Tuning a nanobody against a bacterial lipocalin-like protein

The target was a bacterial lipocalin-like domain-containing protein, possibly just one domain of it. Its site lay mostly along beta strands, which offer both side chains to rest against and backbone groups to hydrogen-bond with. All structures and effects on binding here came from a prediction model, and none was measured.

Target sequence: MITAEDVHGTWRLTAVRAVDASGAPLPDPYGPVPMGRLVLRPDGRMIAMVSDGRTALPPGAVRAYASYCGNYVVEDATLKTLVDAAHLPSMVGTIAVRRLELHDGELSLLPPRQPDGRQHDLRWERAGPA

Starting nanobody: QVQLQESGGGLVQAGGSLRLSCAASGGTKDITVMAWFRQAPGKAREFAAGIFPLFRKTDYEDSVKGRFTISRDNAKNTMYLQMNSLKPEDTAVYYCAATDDEENVRVGDEDNMDYWGKGTQVTVSS

Folding the sequences together gives this model.
């Protein structure tokens, strides 16, 4: 069972994958060069940011970006954050829920499936001390 | 279903203290928010203090901040409201409320609360 101690520290985003309701691959939500940081402190504070990390985007494109922070716990292999600031104002004051999977040092952070069944999988590698 | 029972109300002089208790029973492991609301005579019921037990995070209405302290004893499934420096305007029926909803829950929103106690009277005399 994954615990908070297992995931403390600073993580660097390596990939963001998406699949549809049937499990078939979809285009990567943050492009071919995602960039992000996830910091989970022992004091129960966290921050996450994720962005399309390409230096230049095609003309007219909007850079994909998401961020939030708050107090977190890990319960039943699930990261739960009481959000106090976020890129999306509707997240503030709510509980953000992400399932955790840890395999060979790679952390997968899985938000709930979207109403149409799409599932995102944010993949991270450790970038700093636990 | 979750059942809530308040106790600890009573008559107290201005400047005094009271401690309210809210005992929770039933399916209490899934409670995401517990809160105290109060209703003064002739007024709408209003938020006073709340707690997200899992996060040990508390929130207070501005008029009680610094005077009231909310806490929870997880072993007893009991929430407490320590009320210090009481004023006559704190006179009200105090209600314990809770919800087990995990989505879009805000502690100060009466409409988010699924479970309510019967209330306990607090009277602060001058």
């Amino acid at each position: 069972m994954i615990t908070a101690e297992d995931v403390h520290g600073t993580w660097r985003l390596t990939a963001v994958r998406a699949v549809d309701a049937s499990g078939a691959p979809l285009p990567d939500p943050y492009g071919p060069v995602p960039m992000g940081r996830l910091v989970l402190r022992p004091d129960g504070r966290m921050i996450a940011m994720v962005s399309d990390g390409r230096t230049a985007l095609p003309p007219g494109a909007v850079r994909a970006y998401a961020s939030y922070c708050g107090n977190y716990v890990v319960e039943d292999a699930t990261l739960k954050t009481l959000v106090d600031a976020a890129h999306l104002p509707s997240m503030v004051g709510t509980i953000a829920v992400r399932r955790l999977e840890l395999h060979d040092g790679e952390l997968s952070l899985l938000p709930p499936r979207q109403p149409d069944g799409r599932q995102h999988d944010l993949r991270w590698e450790r970038a700093g001390p636990a | 279903q979750v059942q809530l029972q308040e106790s600890g109300g009573g008559l107290v002089q201005a400047g005094g203290s009271l401690r309210l208790s809210c005992a929770a029973s039933g399916g209490t492991k899934d409670i995401t928010v517990m809160a105290w609301f109060r209703q003064a005579p002739g007024k709408a019921r209003e938020f006073a203090a709340g707690i997200f037990p899992l996060f040990r995070k508390t929130d207070y209405e501005d008029s009680v901040k610094g005077r009231f302290t909310i806490s929870r004893d997880n072993a007893k499934n009991t929430m407490y409201l320590q009320m210090n420096s009481l004023k006559p305007e704190d006179t009200a029926v105090y209600y314990c409320a809770a919800t087990d909803d995990e989505e879009n829950v805000r502690v100060g929103d009466e409409d988010n609360m699924d479970y309510w106690g019967k209330g306990t009277q607090v009277t602060v005399s001058s």

Numbering runs sequentially along each chain, not by an antibody scheme. Every swap was in the binder and was made on the running best.

The first trial, p.Phe55Thr, replaced a CDR2 ring that lay against the target's Asn71, Tyr72, Val73, Lys80, Thr81, Leu82 and Ile95. The predicted grip was greatly loosened. No reliable binding mode emerged, probably because threonine covers little of that broad, partly greasy patch.

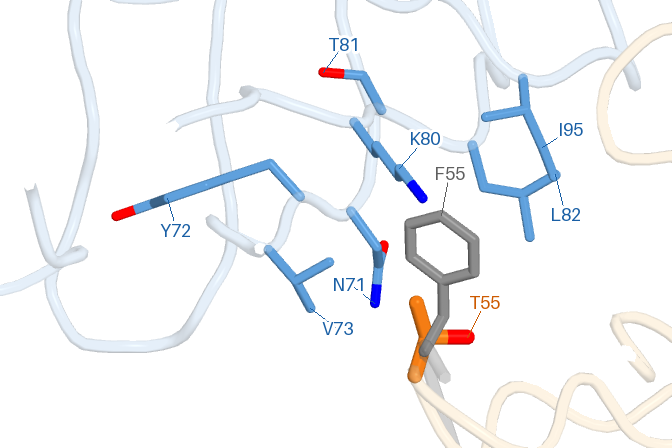
p.Phe55Thr overlaid on the earlier pose near target Val73, Leu82 and Ile95, with the old side chain gray, the new one orange and target residues blue. Dashes in these pictures mark polar contacts in a single prediction; the text goes by what most predictions agree on, which may be fewer bonds.

Through p.Phe55Lys, the same ring over target Leu82 and Ile95 became a long, charged chain. Predicted affinity fell sharply. The model could not settle on a placement; lysine has reach, but lacks a flat face and is costly to bury.

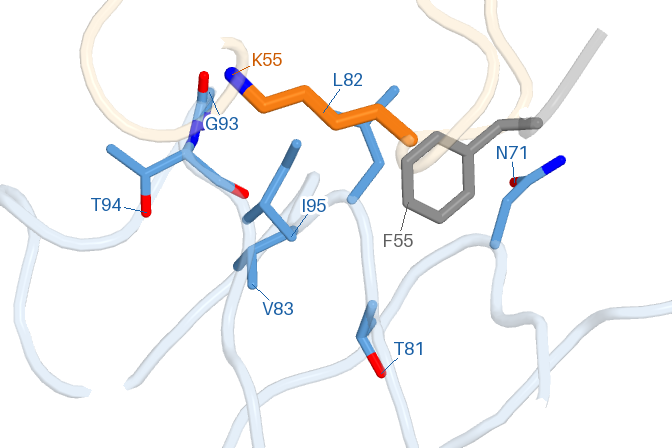
p.Phe55Lys overlaid on the earlier pose, with target Asn71, Leu82 and Ile95.

Next, p.Phe52Ile and p.Phe55Val removed that ring along with a CDR2 neighbor resting on target Leu82. Computed binding strength seemed far lower than for the running best. Docking was uncertain, suggesting that greasiness alone was not enough, though the swaps could not be judged separately.

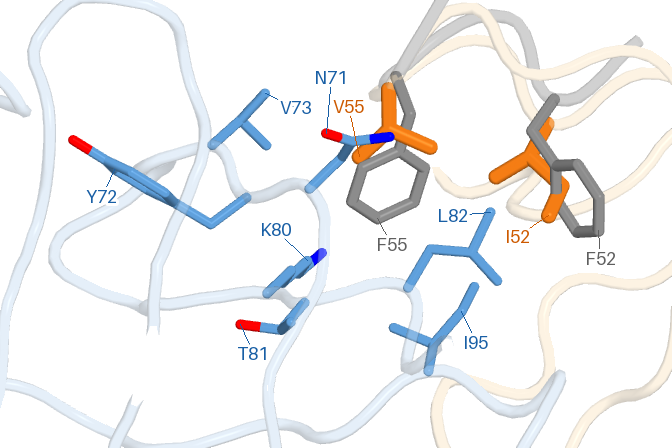
p.Phe52Ile and p.Phe55Val beside target Val73, Leu82 and Ile95.

The same two rings, which shared target Leu82, were altered by p.Phe52Val and p.Phe55Arg. The modelled hold became much weaker. Again no dependable complex formed, plausibly because nonpolar cover was lost and a charge added.

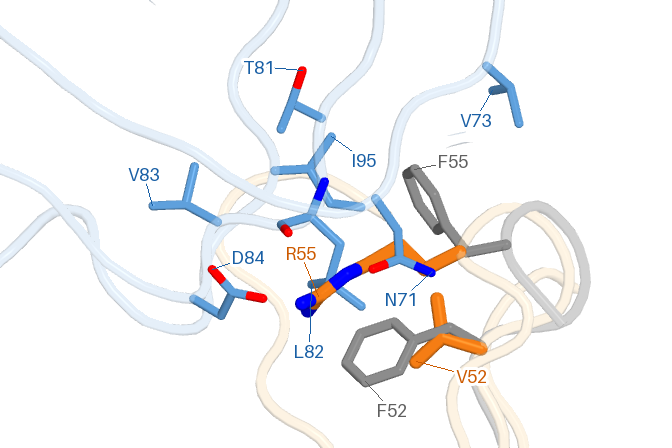
p.Phe52Val and p.Phe55Arg overlaid on the earlier pose, near target Leu82, Asp84 and Ile95.

In CDR3, p.Val105Thr and p.Arg106Tyr replaced a valine that grazed target Gly93 and an arginine hydrogen-bonded to the backbone of target Val92. Predicted affinity held about steady, and the pair was not kept. Thr105 hydrogen-bonded to the Gly93 backbone and leaned on Ile95, and binder Glu102 gained a backbone bond with Ile95, but Tyr106 only brushed Gly93. Gains and losses may have cancelled.

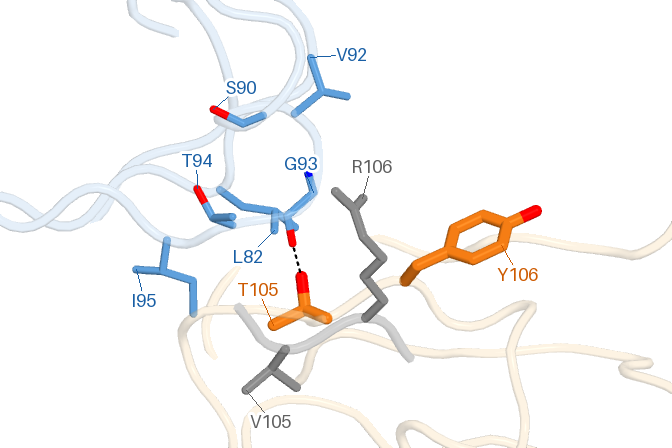
p.Val105Thr and p.Arg106Tyr beside target Val92, Gly93 and Ile95.

Also in CDR3, p.Glu102Trp and p.Asn104Leu replaced a glutamate salt-bridged to target Lys80 and an asparagine just reaching target Thr94. Expected binding was weaker than for the running best. The placement became unreliable, which could reflect the lost charge pair, the added bulk or both.

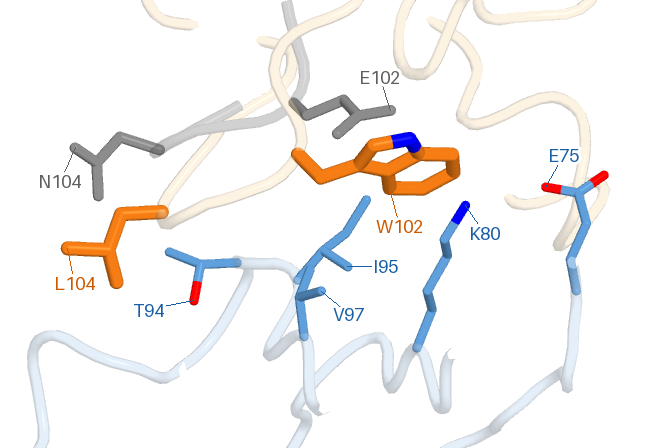
p.Glu102Trp and p.Asn104Leu near target Lys80, Thr94 and Ile95.

The swap p.Leu54Val shortened a CDR2 side chain lying on target Val73. The predicted grip loosened. There was no trustworthy structure to inspect, but valine may simply have been too short to reach.

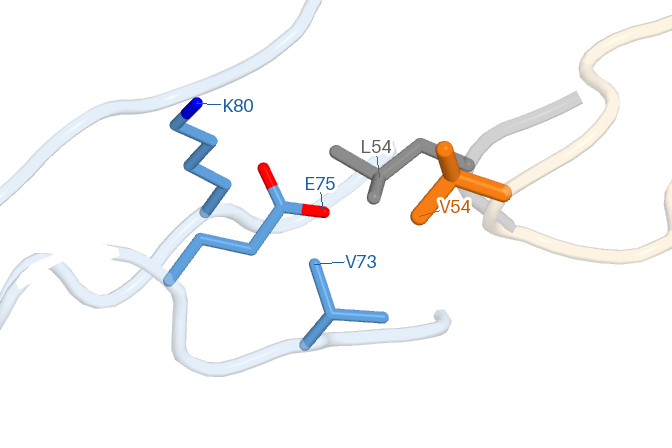
p.Leu54Val with target Val73, Glu75 and Lys80.

Then p.Gly108Asn modified a CDR3 position with no lasting target contact. Predicted affinity rose, making this the running best. Asn108 had no consistent contact either, so the contacts did not explain the gain; an effect on loop shape is only a guess.

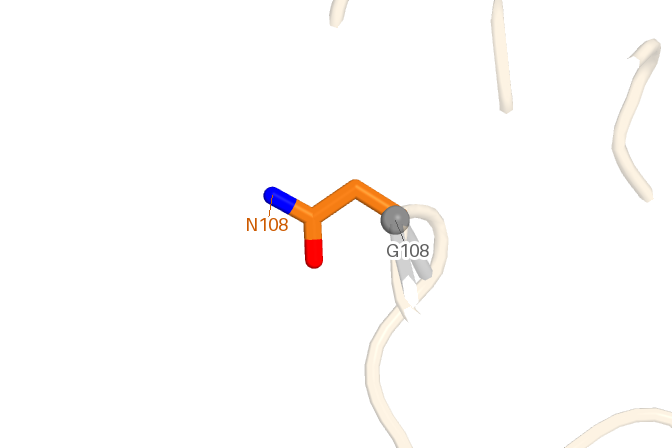
p.Gly108Asn, with the old binder overlaid on the new pose and no target residue near enough to draw.

With Asn108 in place, p.Phe52Tyr and p.Glu103Asp changed a ring on target Leu82 and Ile95 and a CDR3 acid against target Val97 and Pro112. Computed binding seemed level with the running best, which stayed unchanged. Both new residues kept those contacts and added hydrogen bonds to the target backbone, Tyr52 at Gly93 and Asp103 at Val97. Binder Val105 also gained a backbone bond and side-chain contact with Ile95. The new bonds may have barely repaid the cost of displacing water.

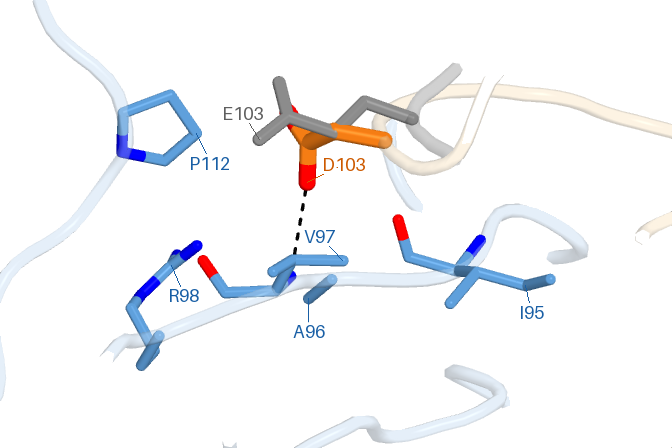
p.Glu103Asp beside target Val97, Arg98 and Pro112.

The binder was next altered by p.Asn104Gly, removing a side chain that only skimmed target Thr94 and Ile95. The modelled grip tightened greatly, and this became the running best. Gly104 and Val105 both made backbone-to-backbone hydrogen bonds with target Ile95, Val105 nestled against it, and binder Glu103 bonded to the backbone of target Val97. Glycine, small and able to adopt unusual backbone angles, probably let the loop settle comfortably along the strand.

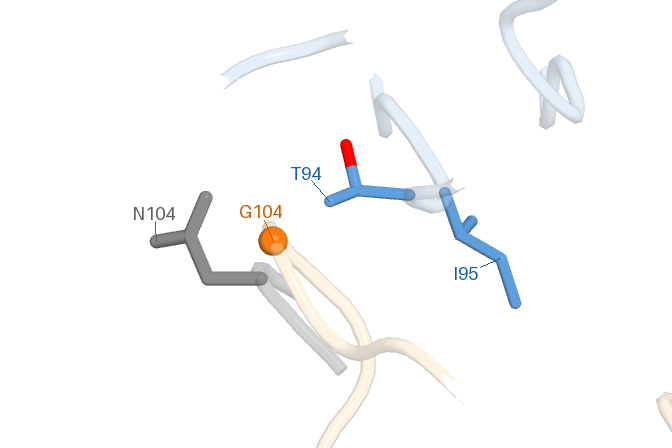
p.Asn104Gly beside target Thr94 and Ile95.

Through p.Phe55Asn and p.Val105Leu, the binder lost its ring on the patch around target Leu82 and its valine on target Ile95. Predicted affinity dropped steeply. No convincing pose remained. The earlier swaps at 55 made asparagine the likelier cause, but leucine was not tested alone.

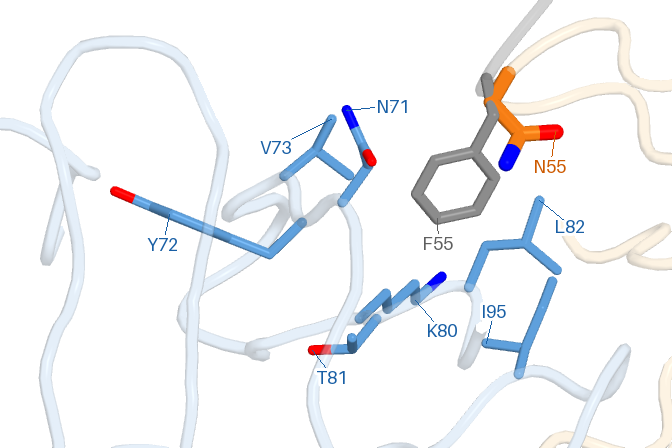
p.Phe55Asn with target Val73, Leu82 and Ile95.

The swap p.Glu103Tyr replaced an acid that now salt-bridged to target Arg98, bonded to the Val97 backbone and touched Pro112. Expected binding strength was far below the running best. Tyr103 still lay against Val97 and Pro112, but both polar links were gone, as were the bonds from binder Gly104 and Val105 to target Ile95. The acid had apparently anchored that whole stretch of loop.

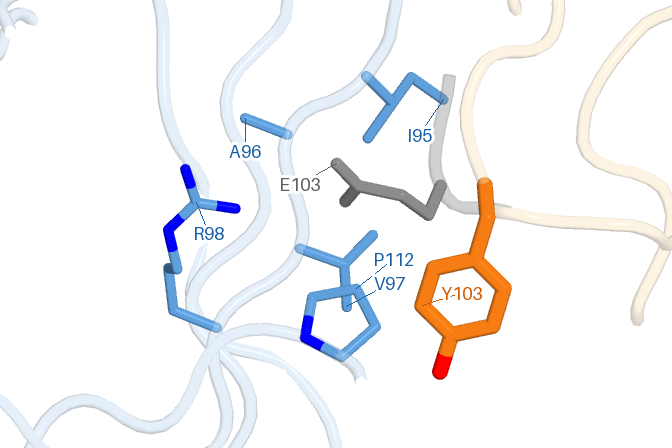
p.Glu103Tyr beside target Val97, Arg98 and Pro112.

Next, p.Thr32Ser and p.Phe52Leu trimmed a CDR1 residue grazing target Ile95 and the ring on target Leu82 and Ile95. The predicted grip tightened, and both swaps were carried forward. Ser32 made no regular contact, while Leu52 kept both partners. Binder Leu54 reached target Lys80, but Phe55 left target Tyr72, Val105 lost its side-chain contact with Ile95, and binder Asp30 and Glu102 drew near the like-charged target Glu75. Smaller side chains may have let the loops reseat, though neither swap could be credited alone.

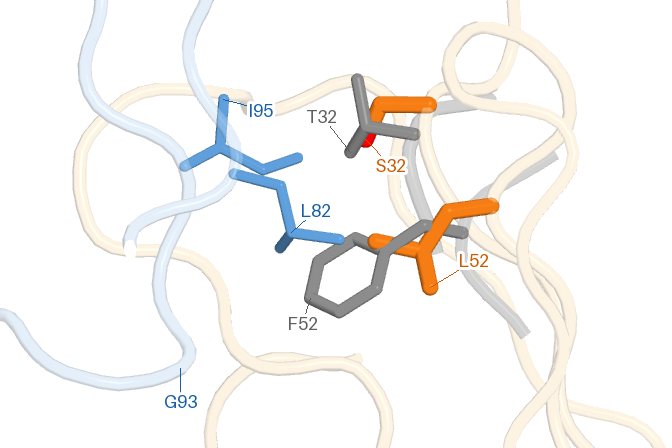
p.Thr32Ser and p.Phe52Leu near target Leu82, Gly93 and Ile95.

Together, p.Glu103Asp and p.Gly104Asp changed the acid engaging target Val97, Arg98 and Pro112 and the glycine bonded to target Ile95. Modelled affinity fell a long way. Both aspartates kept those interactions, and only binder Glu102's snug contact with target Lys80 went, so the contacts explained little. Since Asp103 had seemed tolerable earlier, strain from a side chain at 104 was the likelier cause.

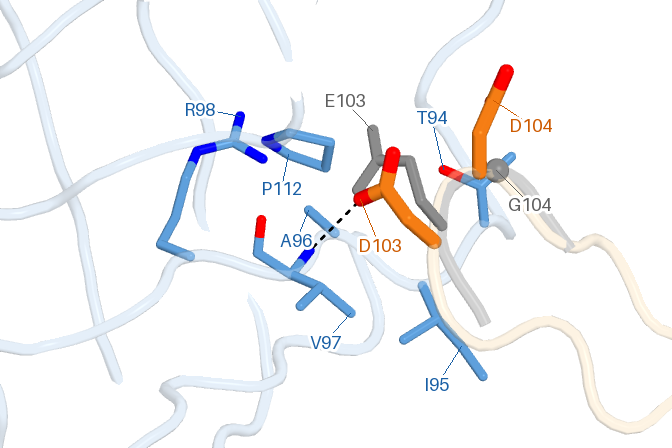
p.Glu103Asp and p.Gly104Asp beside target Ile95, Val97 and Arg98.

The swaps p.Pro53Ile in CDR2 and p.Asp114Asn in CDR3 involved residues with no persistent target contact. Computed binding seemed weaker than for the running best. Neither new residue engaged the target, and binder Asp30 moved away from target Glu75, which should not have hurt. The contacts gave no explanation, although proline may have been bracing CDR2.

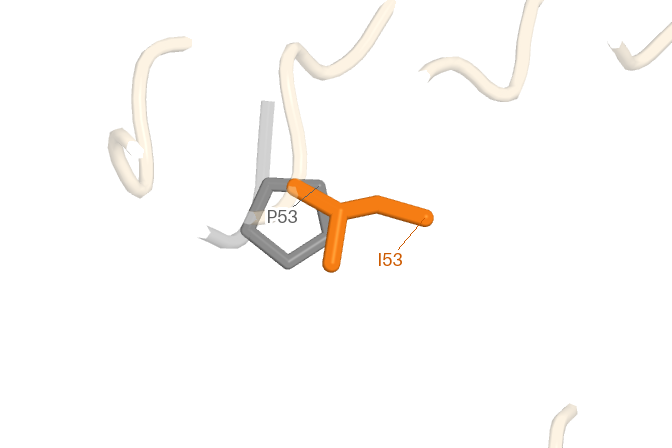
p.Pro53Ile, with no target residue close enough to draw.

With p.Phe55Leu, the ring then resting on target Lys80, Thr81, Leu82 and Ile95 became a branched nonpolar chain. The predicted hold loosened greatly. Leu55 kept Leu82 and Ile95 but traded Lys80 and Thr81 for Tyr72 and Val73. Even a sizeable greasy residue apparently could not stand in for the flat ring.

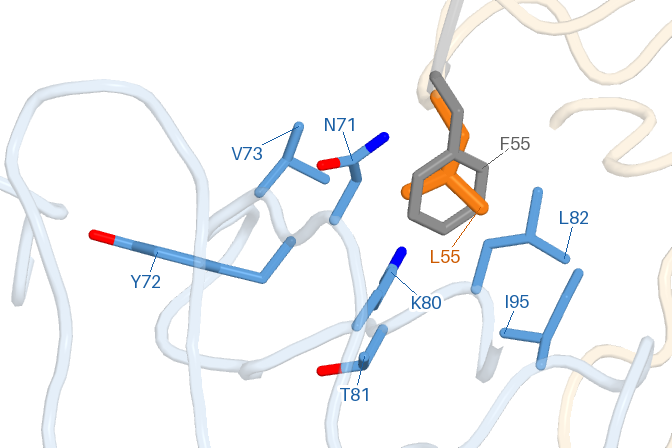
p.Phe55Leu among target Val73, Lys80, Leu82 and Ile95.

The best design overall carried p.Thr32Ser, p.Phe52Leu, p.Asn104Gly and p.Gly108Asn. It was predicted to bind far better than the start, with a confidently modelled interface.

Final nanobody: QVQLQESGGGLVQAGGSLRLSCAASGGTKDISVMAWFRQAPGKAREFAAGILPLFRKTDYEDSVKGRFTISRDNAKNTMYLQMNSLKPEDTAVYYCAATDDEEGVRVNDEDNMDYWGKGTQVTVSS

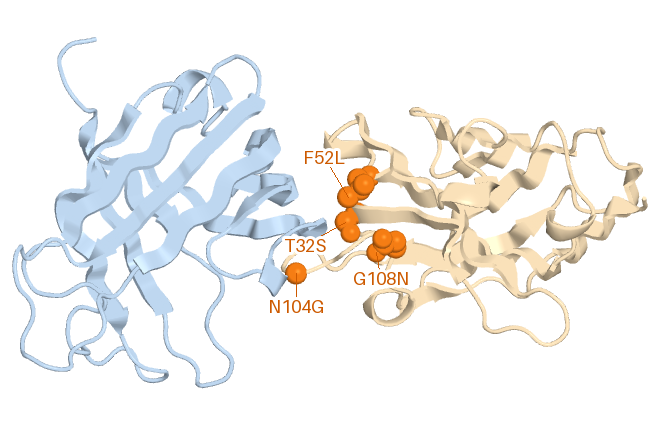
The whole final complex, with the target pale blue, the binder pale orange and side chains that differ from the start as orange spheres.

For this target, the predictions favored nonpolar cover from CDR2 over target Val73, Lys80, Leu82 and Ile95. That meant phenylalanine at binder 55, where every replacement tried fared much worse, and leucine rather than valine at 54. Position 52 was more flexible, with leucine appearing in the best design alongside Ser32.

From CDR3, they favored backbone pairing with target Ile95 through Gly104 and Val105, flanked by acids: Glu102 for target Lys80 and Glu103 for target Arg98 and the Val97 backbone. Binder Arg106 added bonds to the backbone of target Ser90 and Val92, and Asn108 helped for reasons unknown. The predictions argued against losing the ring at 55, putting a side chain at 104, trading the acids for aromatics, or assuming that residues outside the interface were free to change.